Side-chain swaps in a minibinder against a DsrE/DsrF-like protein

The target is a DsrE/DsrF-like family protein from Alphaproteobacteria: MMKIFSSLALVMGLMLSSVSSYAAEAASKTFVVITSESVETQGMALVLSLQALKNGSDVRILLCDHGGDIAKKDYQATPLQPLNATPQQLLKKAMSNGAKADVCALYLPNRGLGMDALIEGVSNAKPPQIGTYMADPSVRYFTF

The starting binder has 64 residues: NEERRTLRRDAEALLERLRADEDGNEDHIWALEYIIDTVDSAGMTEEELRSQREHLDEIAAAAQ

Structure prediction before any mutation:
Amino acid sequence: MMKIFSSLALVMGLMLSSVSSYAAEAASKTFVVITSESVETQGMALVLSLQALKNGSDVRILLCDHGGDIAKKDYQATPLQPLNATPQQLLKKAMSNGAKADVCALYLPNRGLGMDALIEGVSNAKPPQIGTYMADPSVRYFTF
Amino acid sequence: NEERRTLRRDAEALLERLRADEDGNEDHIWALEYIIDTVDSAGMTEEELRSQREHLDEIAAAAQ
């Protein structure tokens, strides 16, 4: 009787641990790379980033080429409907919700700009760290 | 400030009304949720607040 109870309790414990592991693994890593000069495409990428955050995903945003413009203090765009928000307003919201945002390492030096040209909260990406992230098979990649 | 407080209050009231009949109001509901989520953000300028106030008033007029 005691041997049967001990074995049953062990199996029940293992099954509960497995369920917790599946629930934890359901939280994904979402890597959003934005390169487009299209304001609507920039906005689409960021709306989708906000949805991924709402679903509990770990979101990282890499702003390359024209996508880096979104992070500049002097960025201007016609607000997108239905939110009446620019891509930069959406980026600020994504960061306030926990997204990590970087400009590509090439962005600032090829424009003669410093970090003071960027809005608060945006970092300058380090290629080795990005390369390590790209090697992670659990990361889902989305390029815009 | 008072502008942020009234914007949040009015957006919340309208959102509650529209959620009672979501069909055909999905975009307006989404826009109101965005206003509520962002009204207290440190990064939102006074110009952006006024723009969202105008947008709220347009939604309210359309929802009559």

The site centres on a target loop, Q81 to A85, and the following helix, which carries Q89, L90, K92 and K93. The binder's second helix lies against nonpolar target residues, including V47, P82 and L83, while its third helix hydrogen-bonds to the loop. All structures and outcomes here are computational predictions, not measurements. Each round applies several swaps to the baseline, the best design so far.

Round 1 is E3F+S41D. Neither E3, in the binder's first helix, nor S41, in a loop, has a lasting target contact. The variant's predicted grip is far tighter, and it becomes the baseline. D41 forms a salt bridge with target K93, and binder E48 gains one with target K92. F3 has no steady partner, so charge pairing is the likelier cause, although the swaps are not tested apart.

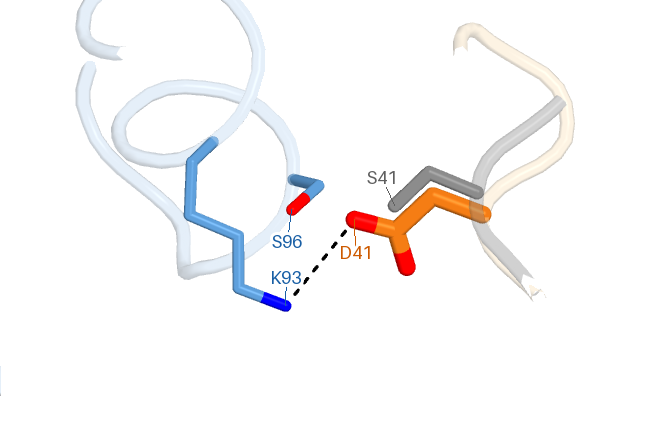
S41D near target K93 and S96, with the old side chain gray, the new one orange and target residues blue. Throughout, dashed lines are the polar contacts of just the one model drawn; the discussion ignores those that don't recur across predictions.

Round 2 tries W30Y+M44L+Q52V. W30 rests on target V47, P82 and L83, loop residue M44 has no steady partner, and Q52 hydrogen-bonds to the target backbone at L83 and N84. Predicted affinity falls sharply. Y30 misses V47, valine cannot make Q52's bonds, and L44 stays unengaged. Binder H55 gains target L83, but T38, G43 and E48 lose contacts, suggesting a wider loosening.

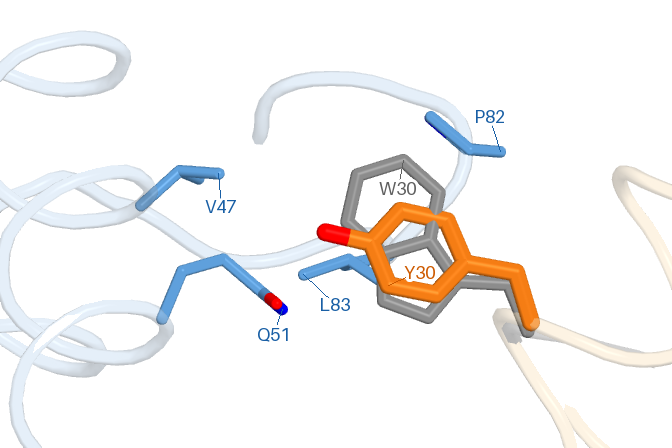
W30Y beside target V47, Q51, P82 and L83.

Round 3 is T38Q+E48F. T38, in the second helix, leans on target K93, while E48, in the third, meets target Q89 and pairs with K92. The computed interface is far worse than the baseline's. The variant cannot be placed reliably, so blaming the missing negative charge is only an inference.

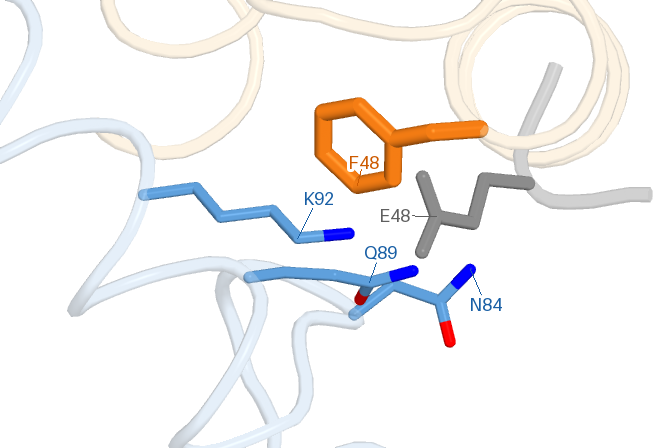
E48F with target N84, Q89 and K92.

Round 4, E48P+S51D, changes the same glutamate along with S51, which hydrogen-bonds to target N84. The complex is expected to form much less readily. P48 only grazes target Q89, D51 hardly reaches N84, and binder G43 loses its bond to target K92. Proline lacks both a charge and a backbone NH, so it may unsettle the third helix as well as removing a salt bridge.

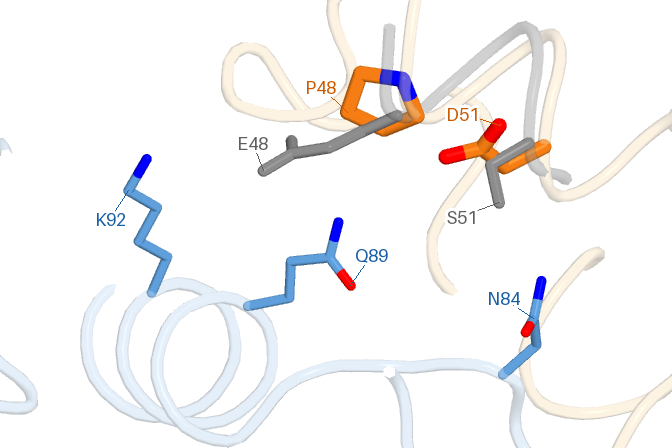
E48P+S51D near target N84, Q89 and K92.

Round 5 tries W30L+M44N, replacing the tryptophan over target V47, P82 and L83 and the unengaged methionine. The model predicts impaired binding. L30 merely brushes P82 and L83, and N44 finds no partner. Leucine is hydrophobic but probably too small to cover this patch.

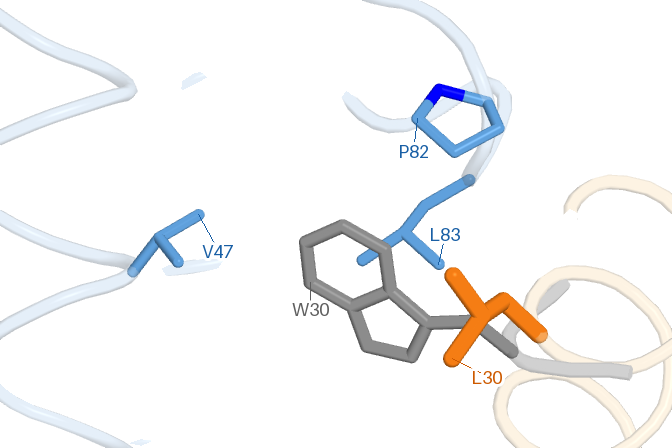
W30L beside target V47, P82 and L83.

Round 6 is D41K+E48K+Q52N. The two acids pair with target K93 and K92, and Q52 bonds to the target loop's backbone. The modelled grip is far looser. No dependable arrangement emerges, but placing lysines opposite lysines plausibly turns attraction into repulsion.

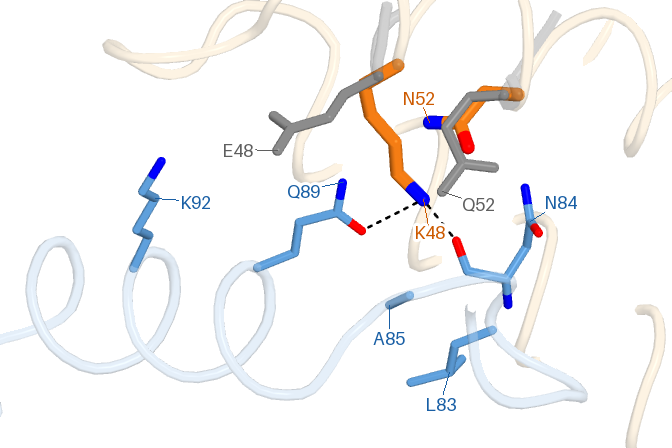
E48K+Q52N with target L83, N84, A85, Q89 and K92.

Round 7 brings T38Q+M44T+H55T. T38 touches target K93, M44 is unengaged, and H55, in the third helix, bonds to target Q81 and rests on N84. Expected affinity is badly compromised. Q38 skims K93, T44 has no partner, and T55 bonds to N84 instead of Q81. Binder D41 gains a bond to target S96, which seems not to offset the loss of E48's salt bridge and the backbone bonds of G43 and S51.

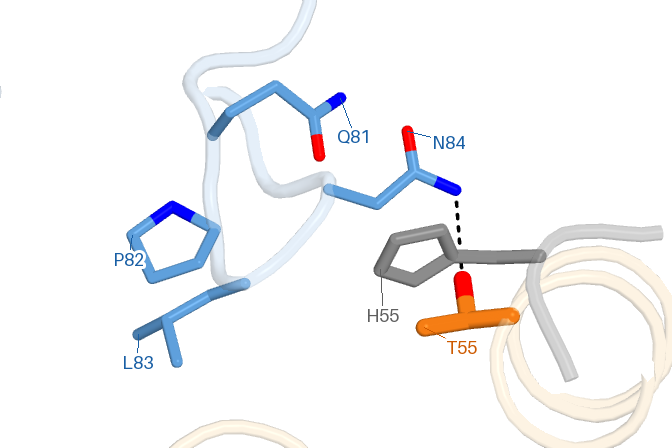
H55T beside target Q81, P82, L83 and N84.

Round 8 is D27M+D41S. D27, in the second helix, lies against target P82, and D41 pairs with target K93. The predicted interface falls far below the baseline's. M27 still touches P82, but the salt bridges from binder positions 41 and 48 both vanish. This mirrors round 1 and suggests that D41 helps hold the neighbouring pair together too.

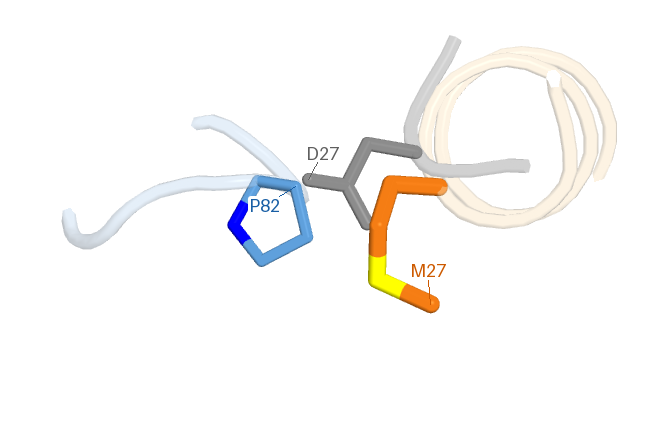
D27M next to target P82.

Round 9 combines D27I+W30L. Both original residues touch target P82, and W30 also covers V47 and L83. The complex is predicted to form far less readily. I27 keeps P82, L30 only brushes L83, and binder G43 loses its backbone bond. The drop exceeds that of round 5, which shares W30L, so I27 may add a cost of its own.

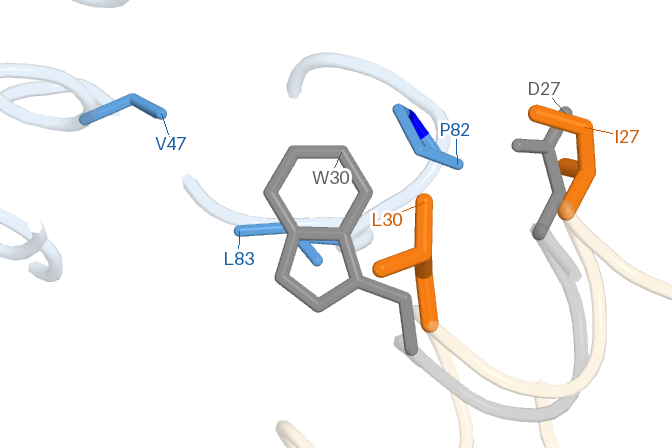
W30L+D27I with target V47, P82 and L83.

Round 10 tries D37P+E48I. In the baseline, D37 holds target K93 by a backbone hydrogen bond and a salt bridge, and E48 meets target Q89 and K92. Modelled binding is severely impaired. P37 scarcely reaches K93, and I48 keeps Q89 without the charge pair. Binder T38 trades packing for a bond to K93, D41 touches target S96, and binder S51 loses its backbone bond. Lost acids and a proline within the second helix are both plausible causes.

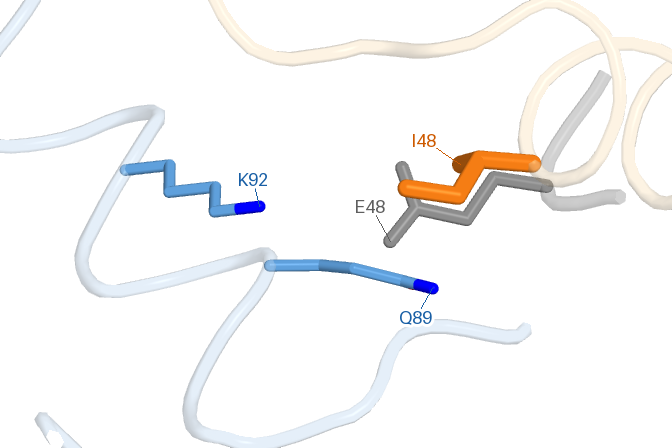
E48I beside target Q89 and K92.

Round 11, D41Y+M44N, changes the loop aspartate paired with target K93 and the unengaged methionine. The computed grip is much looser. The binder's placement is uncertain, though a bulky, neutral tyrosine could not reproduce the salt bridge.

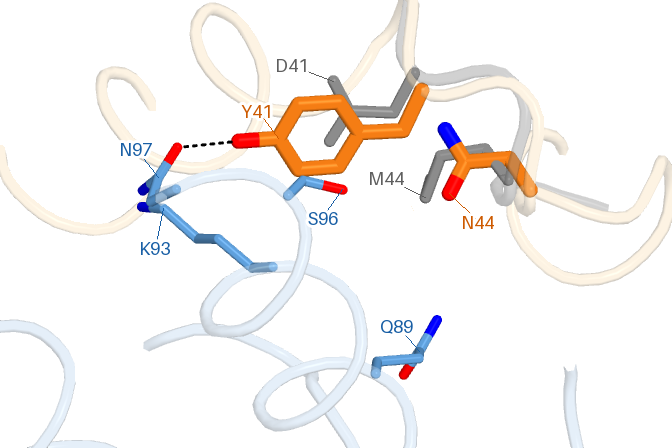
D41Y+M44N near target Q89, K93, S96 and N97.

Round 12 is Q52A+H55W. Q52 bonds to the backbone of target L83 and N84, and H55 meets target Q81 and N84. Predicted affinity drops steeply. There is no trustworthy structure to inspect, but alanine has no side-chain hydrogen bonds to offer, and tryptophan may crowd the target loop.

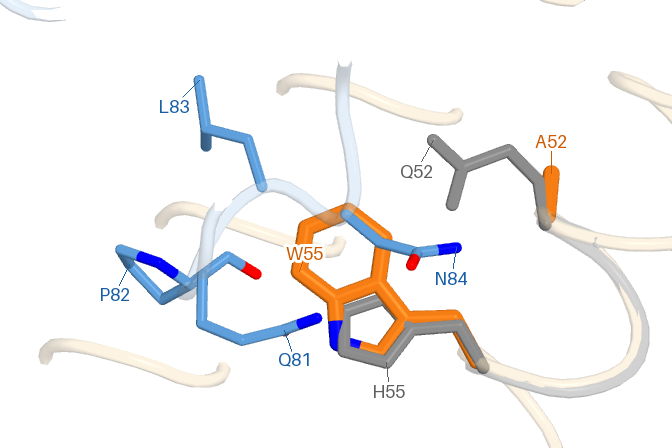
H55W+Q52A laid onto the baseline's pose, with target Q81, P82, L83 and N84.

Round 13 tries W30M+Y34L+Q52M. W30 covers target V47, P82 and L83, its helix neighbour Y34 covers target L83, A85 and L90, and Q52 bonds to the loop backbone. The modelled interface is far poorer than the baseline's. No clear binding arrangement appears. Removing both broad rings and an amide probably sacrifices packing and hydrogen bonding together.

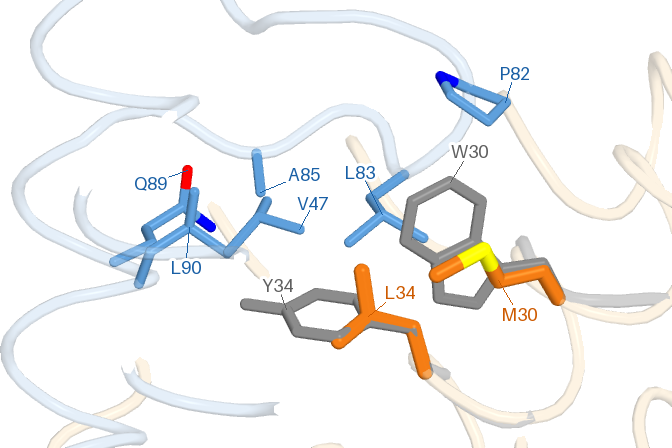
Y34L+W30M laid onto the baseline's pose, with target V47, P82, L83, A85, Q89 and L90.

Round 14 is A31L+M44V. A31, in the second helix, just grazes target P82 and L83, and M44 has no lasting contact. The complex is expected to assemble far less readily. The new contacts cannot be read with confidence. Leucine may lack room at position 31, but an effect of valine on the binder loop cannot be excluded.

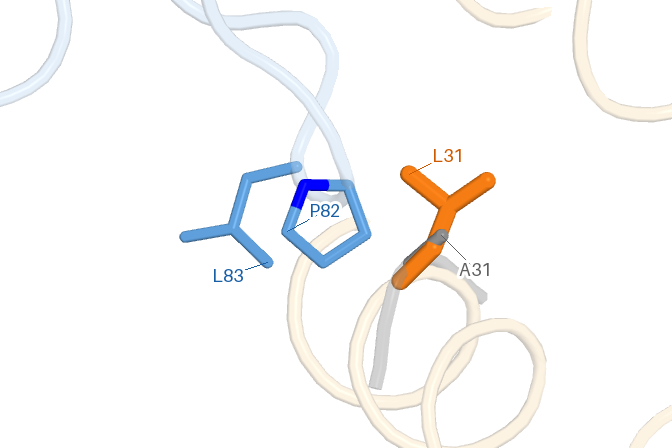
A31L next to target P82 and L83.

Round 15 brings D27K+Y34V+T38F. On the target, D27 touches P82, Y34 spans L83, A85 and L90, and T38 meets K93. The model predicts greatly impaired binding. It offers no reliable placement, leaving a gap at position 34, crowding at 38 and the reversed charge at 27 as possible causes.

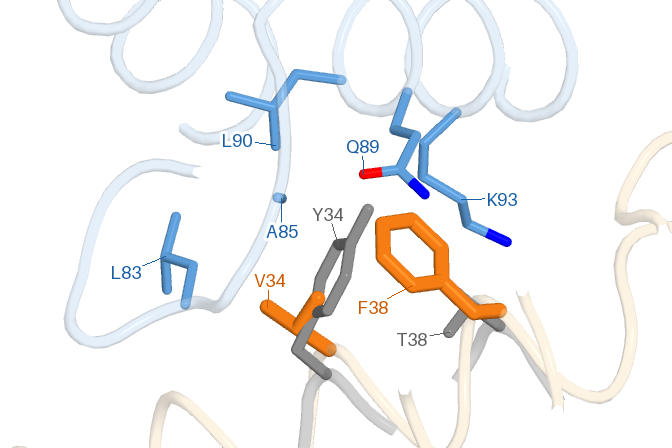
Y34V+T38F with target L83, A85, Q89, L90 and K93.

Round 16, D41S+E48D, changes the acids paired with target K93 and K92. The predicted grip is far looser. S41 has no steady contact, and D48 hydrogen-bonds to target Q89 without pairing with K92. Aspartate keeps glutamate's charge but is one carbon shorter, so reach appears to matter too.

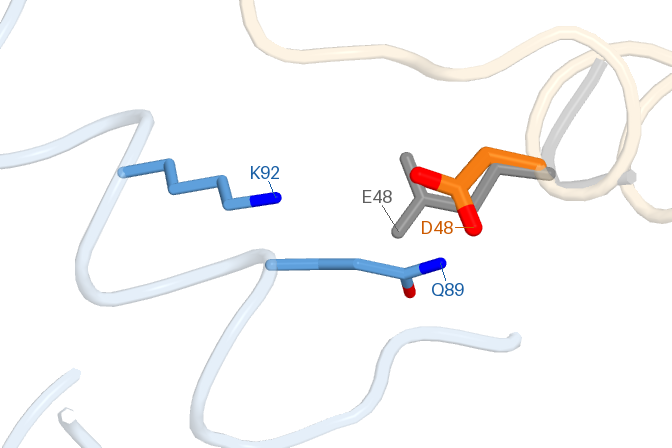
E48D beside target Q89 and K92.

Round 17 tries T38V+M44F. T38 leans on target K93, and M44 has no steady partner. Predicted affinity improves, and this variant becomes the baseline. V38 keeps the K93 contact, while F44 settles against target Q89, K92 and K93. Binder D41 and E48 gain hydrogen bonds to target S96 and Q89 respectively, although binder S51 loses its backbone bond. Lysine and glutamine have nonpolar stems, which a flat ring may cover better than the residues tried earlier at 44. V38 may share the credit.

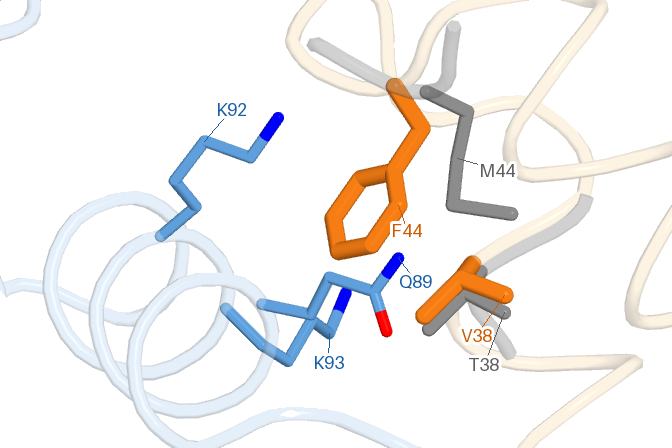
M44F+T38V with target Q89, K92 and K93.

Round 18 is G24A+I36V+G43R. Loop residue G24 and second-helix I36 make no lasting target contact, while loop residue G43 bonds through its backbone to target K92. The computed interface is better, and all three swaps join the baseline. R43 keeps that bond, lies along target K92 and M95, and hydrogen-bonds to S96 and the backbone of E120. Binder H55 gains target L83, while E48 loses its hydrogen bond to target Q89. A24 and V36 remain unengaged, so arginine's long reach is the likeliest explanation, though it is not tested alone.

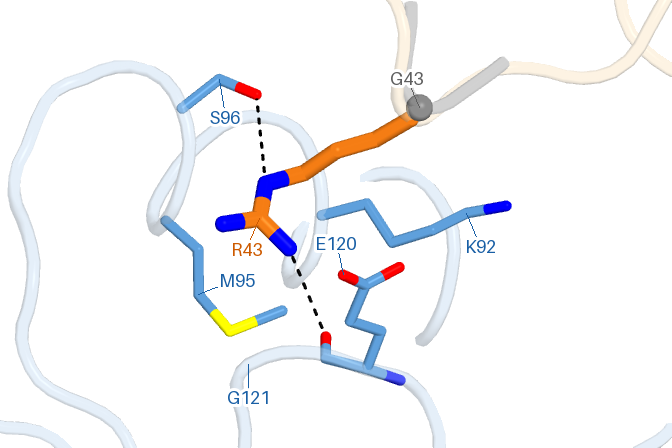
G43R near target K92, M95, S96, E120 and G121.

Round 19 tries Y34H+E48Y. Y34 covers target L83, A85 and L90, and E48 meets target Q89 and K92. The complex is predicted to form less readily. H34 keeps L83 and bonds to target K93 but leaves A85 and L90. Y48 touches target A85 and Q89 and bonds to the N84 backbone, without pairing with K92. Binder D37 trades its backbone bond for a salt bridge to K93, D41 loses its bridge, and S51 loses its bond to N84. The new contacts apparently do not repay those given up.

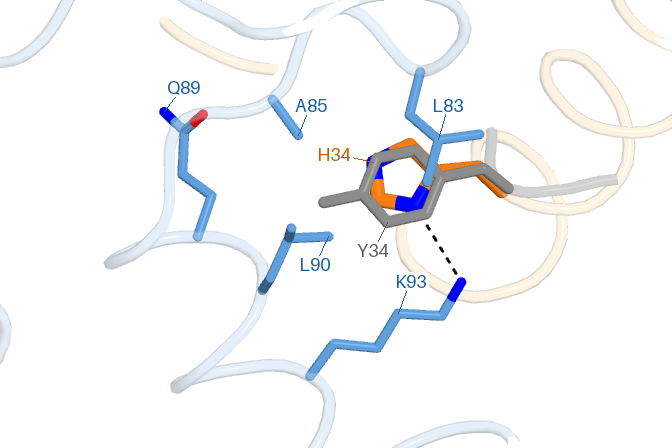
Y34H with target L83, A85, Q89, L90 and K93.

The best design overall is the baseline from round 18, which carries E3F+G24A+I36V+T38V+S41D+G43R+M44F. Its interface is modelled with confidence, and it is predicted to bind far better than the starting design.

Its sequence is: NEFRRTLRRDAEALLERLRADEDANEDHIWALEYIVDVVDDARFTEEELRSQREHLDEIAAAAQ

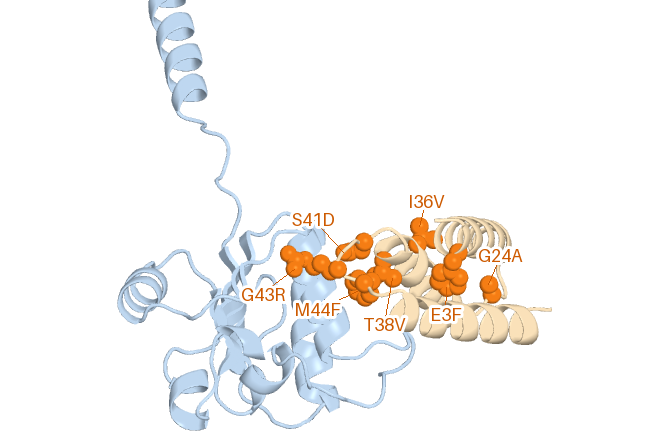
The whole final complex, with the target pale blue, the binder pale orange and side chains that differ from the start as orange spheres.

The predictions favor a binder that meets three needs of this target. The nonpolar patch of target V47, P82, L83, A85 and L90 suits broad aromatic rings, supplied by binder W30 and Y34, with D27 and a small A31 alongside. The target loop around N84 suits hydrogen-bonding side chains, such as binder S51 and Q52, with H55 resting against it. Target K92 and K93 suit acids of the proper reach at their tips, binder E48 and D41, and close packing along their stems, from binder D37, V38 and F44. A long arginine at binder position 43 extends the interface to target M95, S96 and E120.

The predictions disfavor variants that shrink the rings at 30 or 34, remove or reverse the charges at 41 and 48, shorten E48, replace Q52, put proline in the contacting helices, or add bulk at 31, 38 or 55. Because every round changes several residues at once, these preferences are inferences, firmest where different combinations point the same way.